User: What is the target, and where does the antibody sit on it?

Reply: It is 3-dehydroquinate dehydratase from Trichlorobacter lovleyi. The modelled site spans helices, neighbouring strands and loops. All structures and outcomes here are computed predictions, not laboratory measurements.

User: Here are the sequences, numbered sequentially along each chain rather than by an antibody scheme.

Target: MRILVLHGPNLNLLGKREPEIYGTLSLDDINGALEALGAEFESDLGFFQSNSEGALVDAIQQAPENYDGILINPAAYTHTSVALRDALAAIGLPFVEVHLSNIHRREEFRHHSYLAPLALGQICGFGLDSYLLGLRALFNHIKN

Starting Fv: VH: EVTLKESGPALVKPTQTLTLTCTFSGFSLSDYSNNFGWIRQPPGKALEWLANIYSFDVAVYNPSLKNRLTISKDTSKNQVVLTMTNMDPVDTATYYCARIEENYFAVWGQGTMVTVSS VL: DIQMTQSPSSLSASVGDRVTITCLASEDVYQNVAWYQQKPGKAPKLLIYAADNLDSGVPSRFSGSGSGTDYTLTISSLQPEDFATYYCQQYFKNRRTFGGGTKVEIK

Predicted starting complex, target first:
């Protein structure tokens, strides 16, 4: 199986700045843990982070050529991006939406996701485990 | 300034286990990540990635070699250790450790040449 | 795995020449490409990351470019210390893949 992992804006700051806000777990650590899990399923993972909505849209549009599914943490674009929503709808690949934090415990403007109605599911609030559980769920969906 | 130095045997016999140690120093507090990799280069040939180690002892391996490789990290000793089992003459190479920044190899050790022969 | 096809495998050039080395990825790597310089008997040294960002202390005669699957390292005016082997590497997937290398020799 070939899974594209997408990380939205500011996730490149994880483990590098303001550990009170971003924690001590880096994006490299998240990607490493996902790769280790992917190896258990003989799966091939690509990883892409961008602060640019357009770059994320382009990556989504190109994904069907080389990937069978998407694991995405859209970060702030979760709550604002019709563009990401429309790109995901257009390509028809299964995807799982994940978040490190429980977005429903944060500011009211973070409670809505433009992506969630199209996703296989949404997992939030478990830190790294949100990604790992999301990847496992995506594997099981595609395998079946 | 991050520095890395590989150490281990220069000569290994076929079937033996190779153990290499990478000692690192000069860590920046602005870099919470302490991720490292091992790469080898047979004489006159291209670079080949072997393994990476991340936080919480999360390790990833080159799939073609994963049954032979173990990577670990001992931050109390500022060391990363690579073990490779069942050595063969085709494994003769210079072995490098490197610090990973944003998934590329930002700082390399000088390398250690390992010859596998009877 | 993503394959990185590096060309040429070797080239001969004179001091002052413009040198261009290419890497073709088997799929889009979203500019997650690094370039390394390796002199004989020495460890590789990072030159460029993220396809076009020079590492600290790298001379400005080195530049990187590309997008999608096509990436290029350019040396605008070759210097005597630039005779070396150059490697590209993709890091889009955590399983790193290096190009086969390009040896730049004195003509």
């Amino acid at each position: 199986m070939r899974i594209l992992v997408l990380h939205g804006p500011n996730l490149n700051l994880l483990g590098k700045r303001e550990p009170e806000i971003y924690g001590t777990l880096s994006l490299d650590d998240i990607n490493g843990a996902l790769e280790a899990l992917g190896a258990e399923f003989e799966s091939d993972l690509g990883f892409f982070q961008s602060n640019s909505e357009g770059a994320l849209v382009d990556a989504i549009q190109q994904a069907p050529e080389n990937y069978d599914g998407i694991l995405i943490n859209p970060a702030a674009y979760t709550h604002t991006s019709v563009a990401l929503r429309d790109a995901l709808a257009a390509i028809g690949l299964p995807f799982v939406e994940v978040h490190l934090s429980n977005i429903h415990r944060r500011e009211e403007f973070r409670h809505h996701s433009y992506l969630a109605p199209l996703a296989l599911g949404q997992i939030c609030g478990f830190g790294l485990d949100s990604y790992l559980l999301g990847l496992r769920a995506l594997f099981n969906h595609i395998k079946n | 300034e991050v520095t890395l130095k590989e150490s281990g045997p220069a000569l290994v016999k076929p079937t033996q286990t190779l153990t290499l140690t990478c000692t690192f120093s000069g860590f920046s507090l602005s870099d919470y990540s302490n991720n490292f990799g091992w790469i080898r280069q047979p004489p006159g040939k291209a670079l080949e990635w072997l393994a990476n180690i991340y936080s919480f002892d999360v390790a990833v391996y080159n799939p073609s070699l994963k049954n032979r490789l173990t990577i670990s990290k001992d931050t109390s000793k500022n060391q990363v250790v690579l073990t490779m089992t069942n050595m063969d003459p085709v494994d003769t190479a210079t072995y490098y450790c490197a610090r990973i920044e944003e998934n590329y190899f930002a700082v390399w050790g000088q390398g250690t040449m390992v010859t596998v022969s009877s | 795995d993503i394959q990185m096809t590096q060309s040429p495998s070797s080239l001969s050039a004179s001091v002052g020449d413009r040198v261009t080395i290419t890497c073709l990825a088997s799929e889009d790597v979203y500019q997650n490409v690094a370039w390394y310089q390796q002199k004989p008997g020495k460890a590789p040294k990072l030159l460029i990351y993220a396809a076009d960002n020079l590492d600290s202390g790298v001379p400005s005669r080195f530049s990187g470019s590309g997008s999608g699957t096509d990436y290029t390292l350019t040396i605008s005016s070759l210097q005597p210390e630039d005779f070396a082997t150059y490697y590209c590497q993709q890091y889009f997937k955590n399983r790193r893949t290096f190009g086969g290398g390009t040896k730049v020799e004195i003509k």

Heavy-chain Phe56, in CDR-H2, rests against target Leu25. Should F56I go into affinity maturation?

Reply: Yes; it is predicted to boost binding and becomes the current lead. Isoleucine keeps target Leu25 and also touches Asp29, so a compact, branched side chain may fit better here.

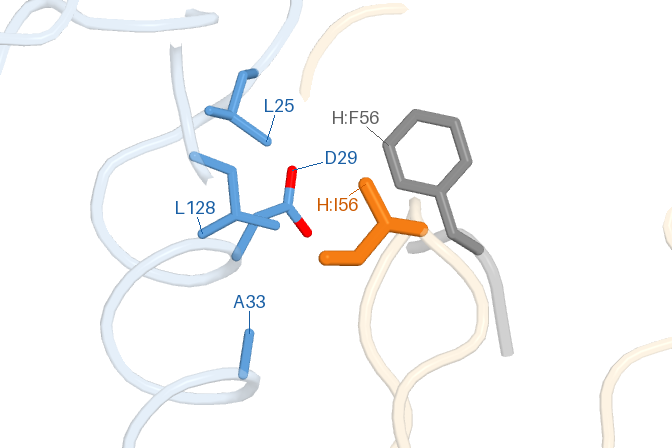
Heavy-chain F56I near target Leu25 and Asp29, with the old side chain gray, the new one orange and target residues blue. In every panel, a dashed line is a polar contact in that particular model; the discussion ignores those that don't recur across predictions.

User: Heavy-chain Asn35, in CDR-H1, hydrogen-bonds to target Asp28, and heavy-chain Val60, in CDR-H2, touches target Gly32, Glu35 and Ala36. True or false: a candidate with N35T and V60N binds about as well as the current lead?

Reply: True, by prediction, so neither is kept. Heavy-chain Thr35 only grazes the target, while heavy-chain Asn60 hydrogen-bonds to the backbone of target Gly32. Heavy-chain Ser33 gains hydrogen bonds, but light-chain Arg96 loses its salt bridge to target Glu35. These changes may cancel.

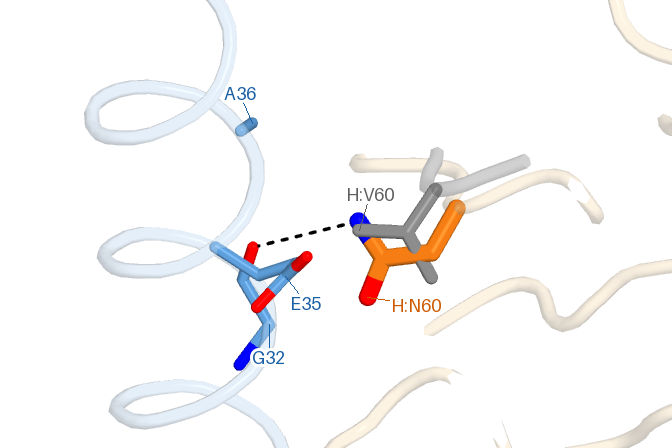
Heavy-chain V60N beside target Gly32, Glu35 and Ala36.

User: In CDR-L3, light-chain Lys93 and Arg96 form salt bridges with target Asp44 and Glu35, respectively. Do light-chain K93R and R96Y, plus heavy-chain V60L against the target helix, make a stronger binder?

Reply: No, predicted binding is far weaker, and all three are dropped. The antibody cannot be placed reliably, so no contacts explain the loss or single out a mutation.

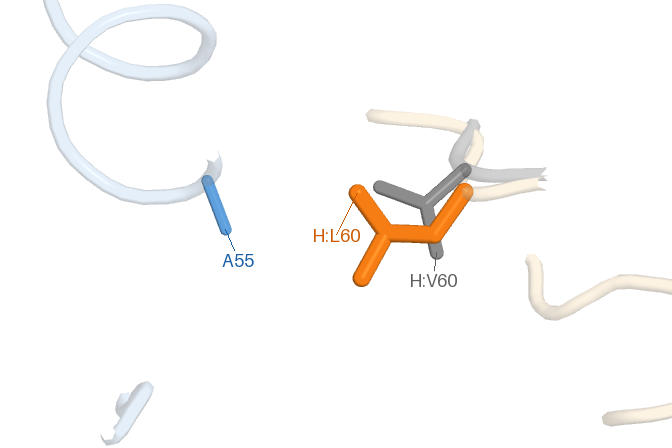
Heavy-chain V60L with target Ala55, the old binder laid onto the new pose.

User: Light-chain Tyr30, in CDR-L1, lies against target Phe48 and Ala59. Would Y30L disrupt binding?

Reply: No, it enhances predicted binding and joins the current lead. Leucine retains only target Phe48. A smaller hydrophobic group apparently suffices, though the contacts do not explain the gain.

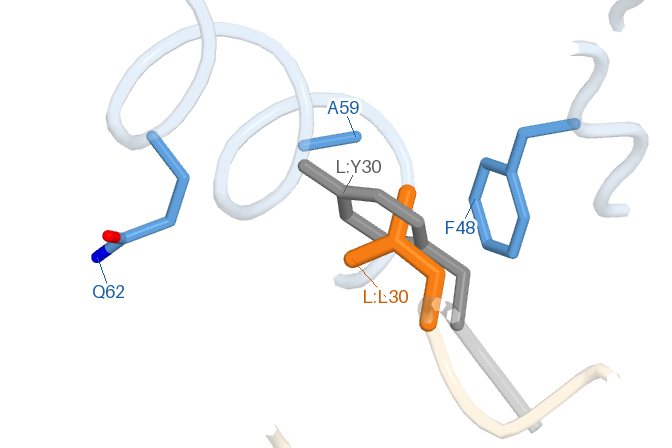
Light-chain Y30L beside target Phe48, Ala59 and Gln62.

User: In CDR-H1, heavy-chain Ser30 brushes target Lys16, and heavy-chain Ser33 hydrogen-bonds to target Ser26. If S30D and S33N were the only differences, would binding remain the same?

Reply: No, it is expected to increase slightly, and both carry forward. Heavy-chain Asp30 has no lasting contact, heavy-chain Asn33 skims the target loops, and heavy-chain Tyr32 now reaches target Thr24. Longer-range attraction between the aspartate and target Lys16 might help, but neither mutation is isolated.

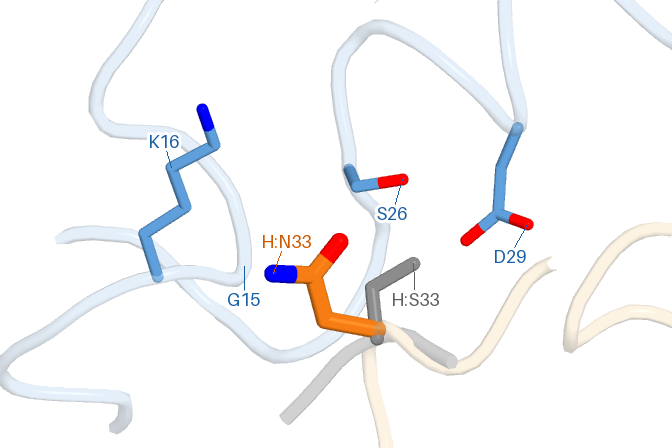
Heavy-chain S33N near target Gly15, Lys16 and Ser26.

User: Heavy-chain Tyr54, in CDR-H2, covers target Asp28, Asp29 and Gly32. Does Y54F weaken or strengthen the association?

Reply: Neither, as modelled, so tyrosine stays. Phenylalanine still meets target Asp28 and Gly32, suggesting that the hydroxyl matters little where the ring lies against the helix.

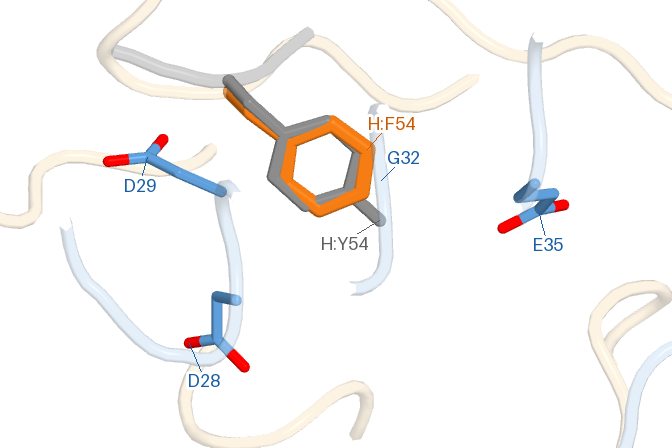
Heavy-chain Y54F beside target Asp28, Asp29 and Gly32.

User: Heavy-chain Val60 touches target Glu35 and Ala36. Light-chain Asn94, in CDR-L3, touches target Glu35 and shares a backbone hydrogen bond with Leu45. Should heavy-chain V60T and light-chain N94I go into affinity maturation?

Reply: Optional; predicted binding seems unaffected, and the current lead stands. Threonine hydrogen-bonds to target Glu35, while isoleucine contacts target Glu35, Leu45 and Phe47. The lost backbone bond may offset these additions.

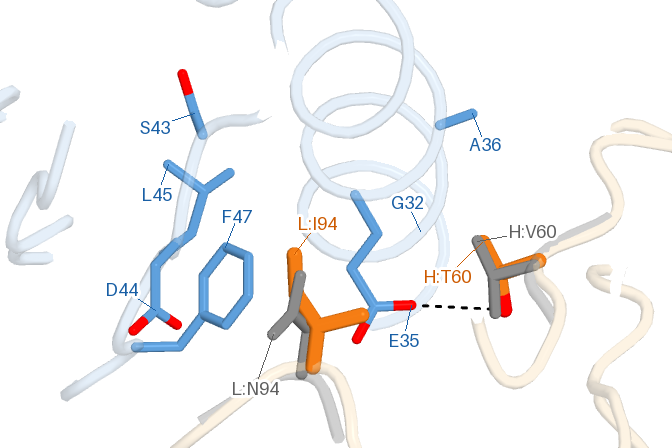
Light-chain N94I and heavy-chain V60T around target Glu35, Ala36, Leu45 and Phe47.

User: Light-chain Leu30 touches target Phe48, while light-chain Arg95, in CDR-L3, has no consistent partner. True or false: a candidate with L30Y and R95P binds about as well as the current lead?

Reply: False; it is predicted to bind worse and is set aside. Tyrosine regains target Ala59, proline finds no stable partner, and light-chain Asn94 loses target Glu35. Proline may constrain the loop unfavorably, though the two effects cannot be separated.

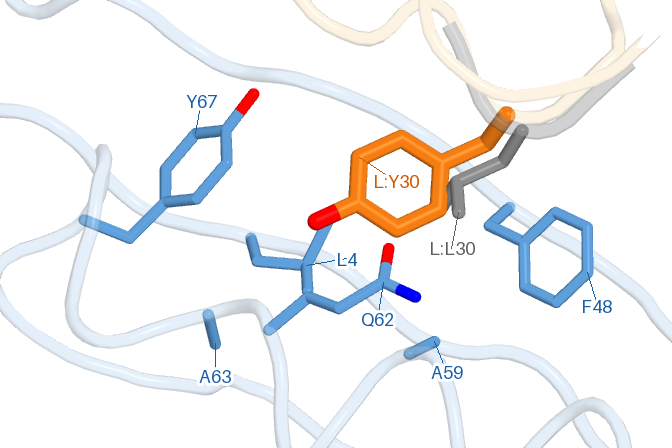
Light-chain L30Y near target Phe48 and Ala59.

User: In CDR-L3, light-chain Phe92 contacts target Leu4, Gly46, Phe47 and Tyr67, and light-chain Asn94 meets target Glu35 and Leu45. Is a candidate with F92L and N94L a stronger binder?

Reply: Yes, slightly stronger by prediction, and it becomes the current lead. Light-chain Leu92 touches less but preserves the backbone hydrogen bond to target Phe47. Light-chain Leu94 settles against target Asn31, Glu35 and Phe47. Nonpolar packing between helix and strand may outweigh the losses, including the salt bridge from light-chain Arg96, but credit belongs to the pair.

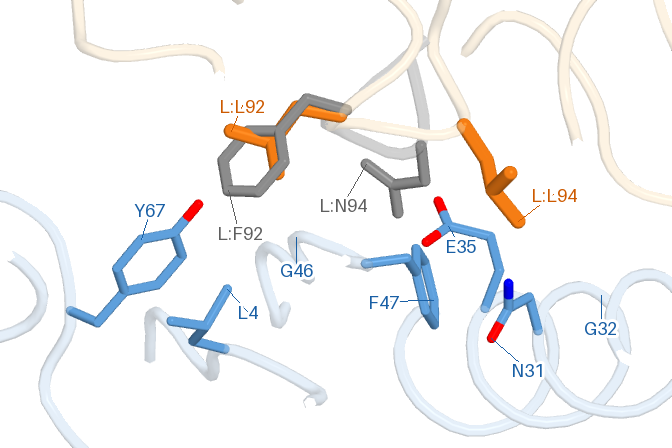
Light-chain F92L and N94L around target Asn31, Glu35, Gly46 and Phe47.

User: Heavy-chain Tyr32, in CDR-H1, touches target Gly15 and Thr24, heavy-chain Val60 leans on the target helix, and light-chain Gln31, in CDR-L1, lacks a regular partner. Would heavy-chain Y32T and V60T with light-chain Q31G disrupt binding?

Reply: No, computed binding improves slightly, and all three are kept. Heavy-chain Thr60 touches target Glu35, while the other new residues make no persistent contact in this model. The contacts leave the gain unexplained.

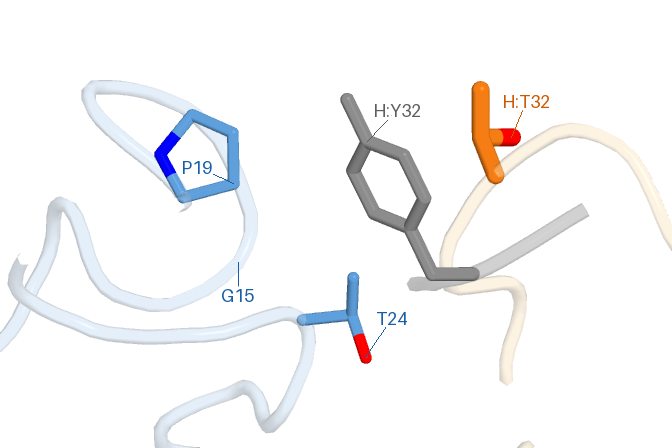
Heavy-chain Y32T near target Gly15, Pro19 and Thr24.

User: Light-chain Lys93 forms a salt bridge with target Asp44 and lies along Leu45, Gly46 and Tyr67. With K93S as the only difference, would binding remain the same?

Reply: No, it is predicted to increase slightly, so serine joins the current lead. It hydrogen-bonds to target Asp44, while light-chain Glu27 gains a salt bridge to target Arg2 and light-chain Asp28 reaches target Gln62. The shorter side chain may let CDR-L1 approach more closely.

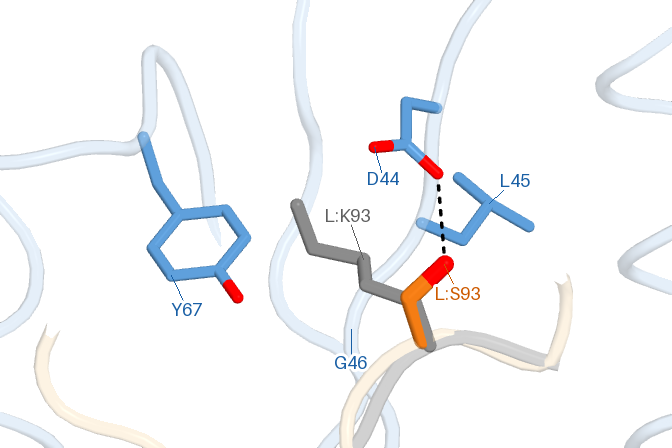
Light-chain K93S beside target Asp44, Leu45, Gly46 and Tyr67.

User: Heavy-chain Asn35 now only grazes target Ser26, Asp28 and Asp29. Does N35S weaken or strengthen the association?

Reply: It is predicted to do neither, so asparagine remains. Serine also makes only glancing contact with target Asp28 and Asp29, suggesting that small polar residues are interchangeable here.

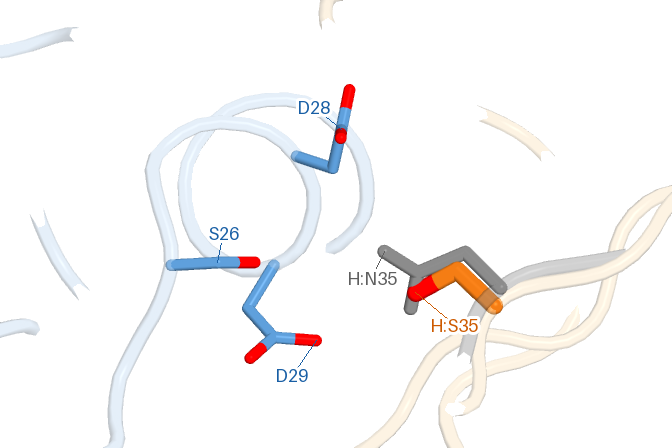
Heavy-chain N35S near target Ser26, Asp28 and Asp29.

User: Light-chain Leu30 now contacts target Phe48, Ala59 and Gln62. Should L30Y alone go into affinity maturation?

Reply: Optional; modelled binding seems unaffected, and leucine stays. Tyrosine keeps those contacts and adds target Leu4, but light-chain Asp28 loses target Gln62. Leucine's earlier advantage probably depends on the surrounding sequence.

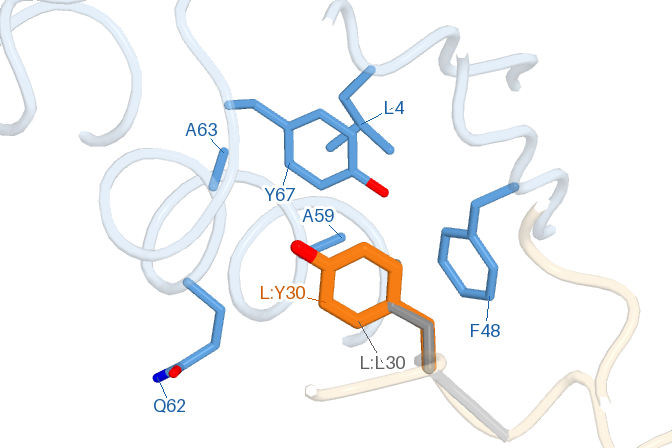
Light-chain L30Y among target Leu4, Phe48, Ala59 and Gln62.

User: Heavy-chain Glu102, in CDR-H3, makes a salt bridge with target Lys16 and a backbone hydrogen bond to target Asp28. True or false: the E102N candidate and the current lead bind about equally?

Reply: True, according to the prediction, and glutamate is retained. Asparagine loses the salt bridge but keeps the backbone bond, and heavy-chain Asn103 gains a hydrogen bond to target Asn31. The charge appears dispensable, perhaps because other contacts compensate.

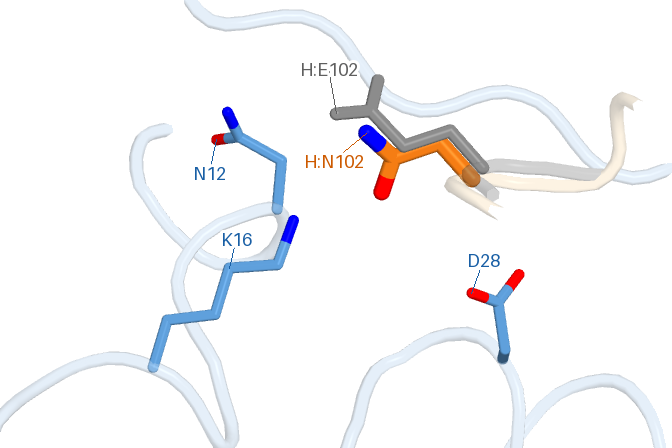
Heavy-chain E102N near target Asn12, Lys16 and Asp28.

User: Which design is best overall?

Reply: The candidate that adds light-chain K93S, which has a confidently modelled interface and far better predicted binding than the start. It carries heavy-chain S30D, Y32T, S33N, F56I and V60T, and light-chain Y30L, Q31G, F92L, K93S and N94L.

Final Fv: VH: EVTLKESGPALVKPTQTLTLTCTFSGFSLDDTNNNFGWIRQPPGKALEWLANIYSIDVATYNPSLKNRLTISKDTSKNQVVLTMTNMDPVDTATYYCARIEENYFAVWGQGTMVTVSS VL: DIQMTQSPSSLSASVGDRVTITCLASEDVLGNVAWYQQKPGKAPKLLIYAADNLDSGVPSRFSGSGSGTDYTLTISSLQPEDFATYYCQQYLSLRRTFGGGTKVEIK

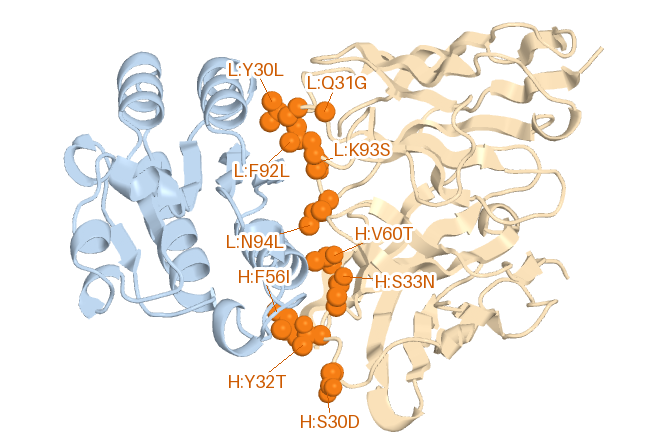
The whole final complex, with the target pale blue, the binder pale orange and side chains that differ from the start as orange spheres.

User: What does this target want from a binder?

Reply: Along the target helix, the predictions favor a ring at heavy-chain position 54 over target Gly32, with heavy-chain Ser55 and Ile56 hydrogen-bonding to target Asp29. The CDR-H3 backbone holds target Asp28, and a modest side chain such as heavy-chain Thr60 suits target Glu35 and Ala36.

Around the target strand, they favor hydrophobic residues at light-chain positions 30, 92 and 94, all leucine in the best design, with a backbone bond to target Phe47. Small, polar light-chain Ser93 faces target Asp44, while light-chain Glu27 and Arg95 pair with target Arg2 and Asp44, respectively.

They disfavor heavy-chain V60L combined with light-chain K93R and R96Y, and light-chain L30Y combined with R95P. Overall, they tend to favor compact side chains, and extra contacts alone do not ensure better predicted binding.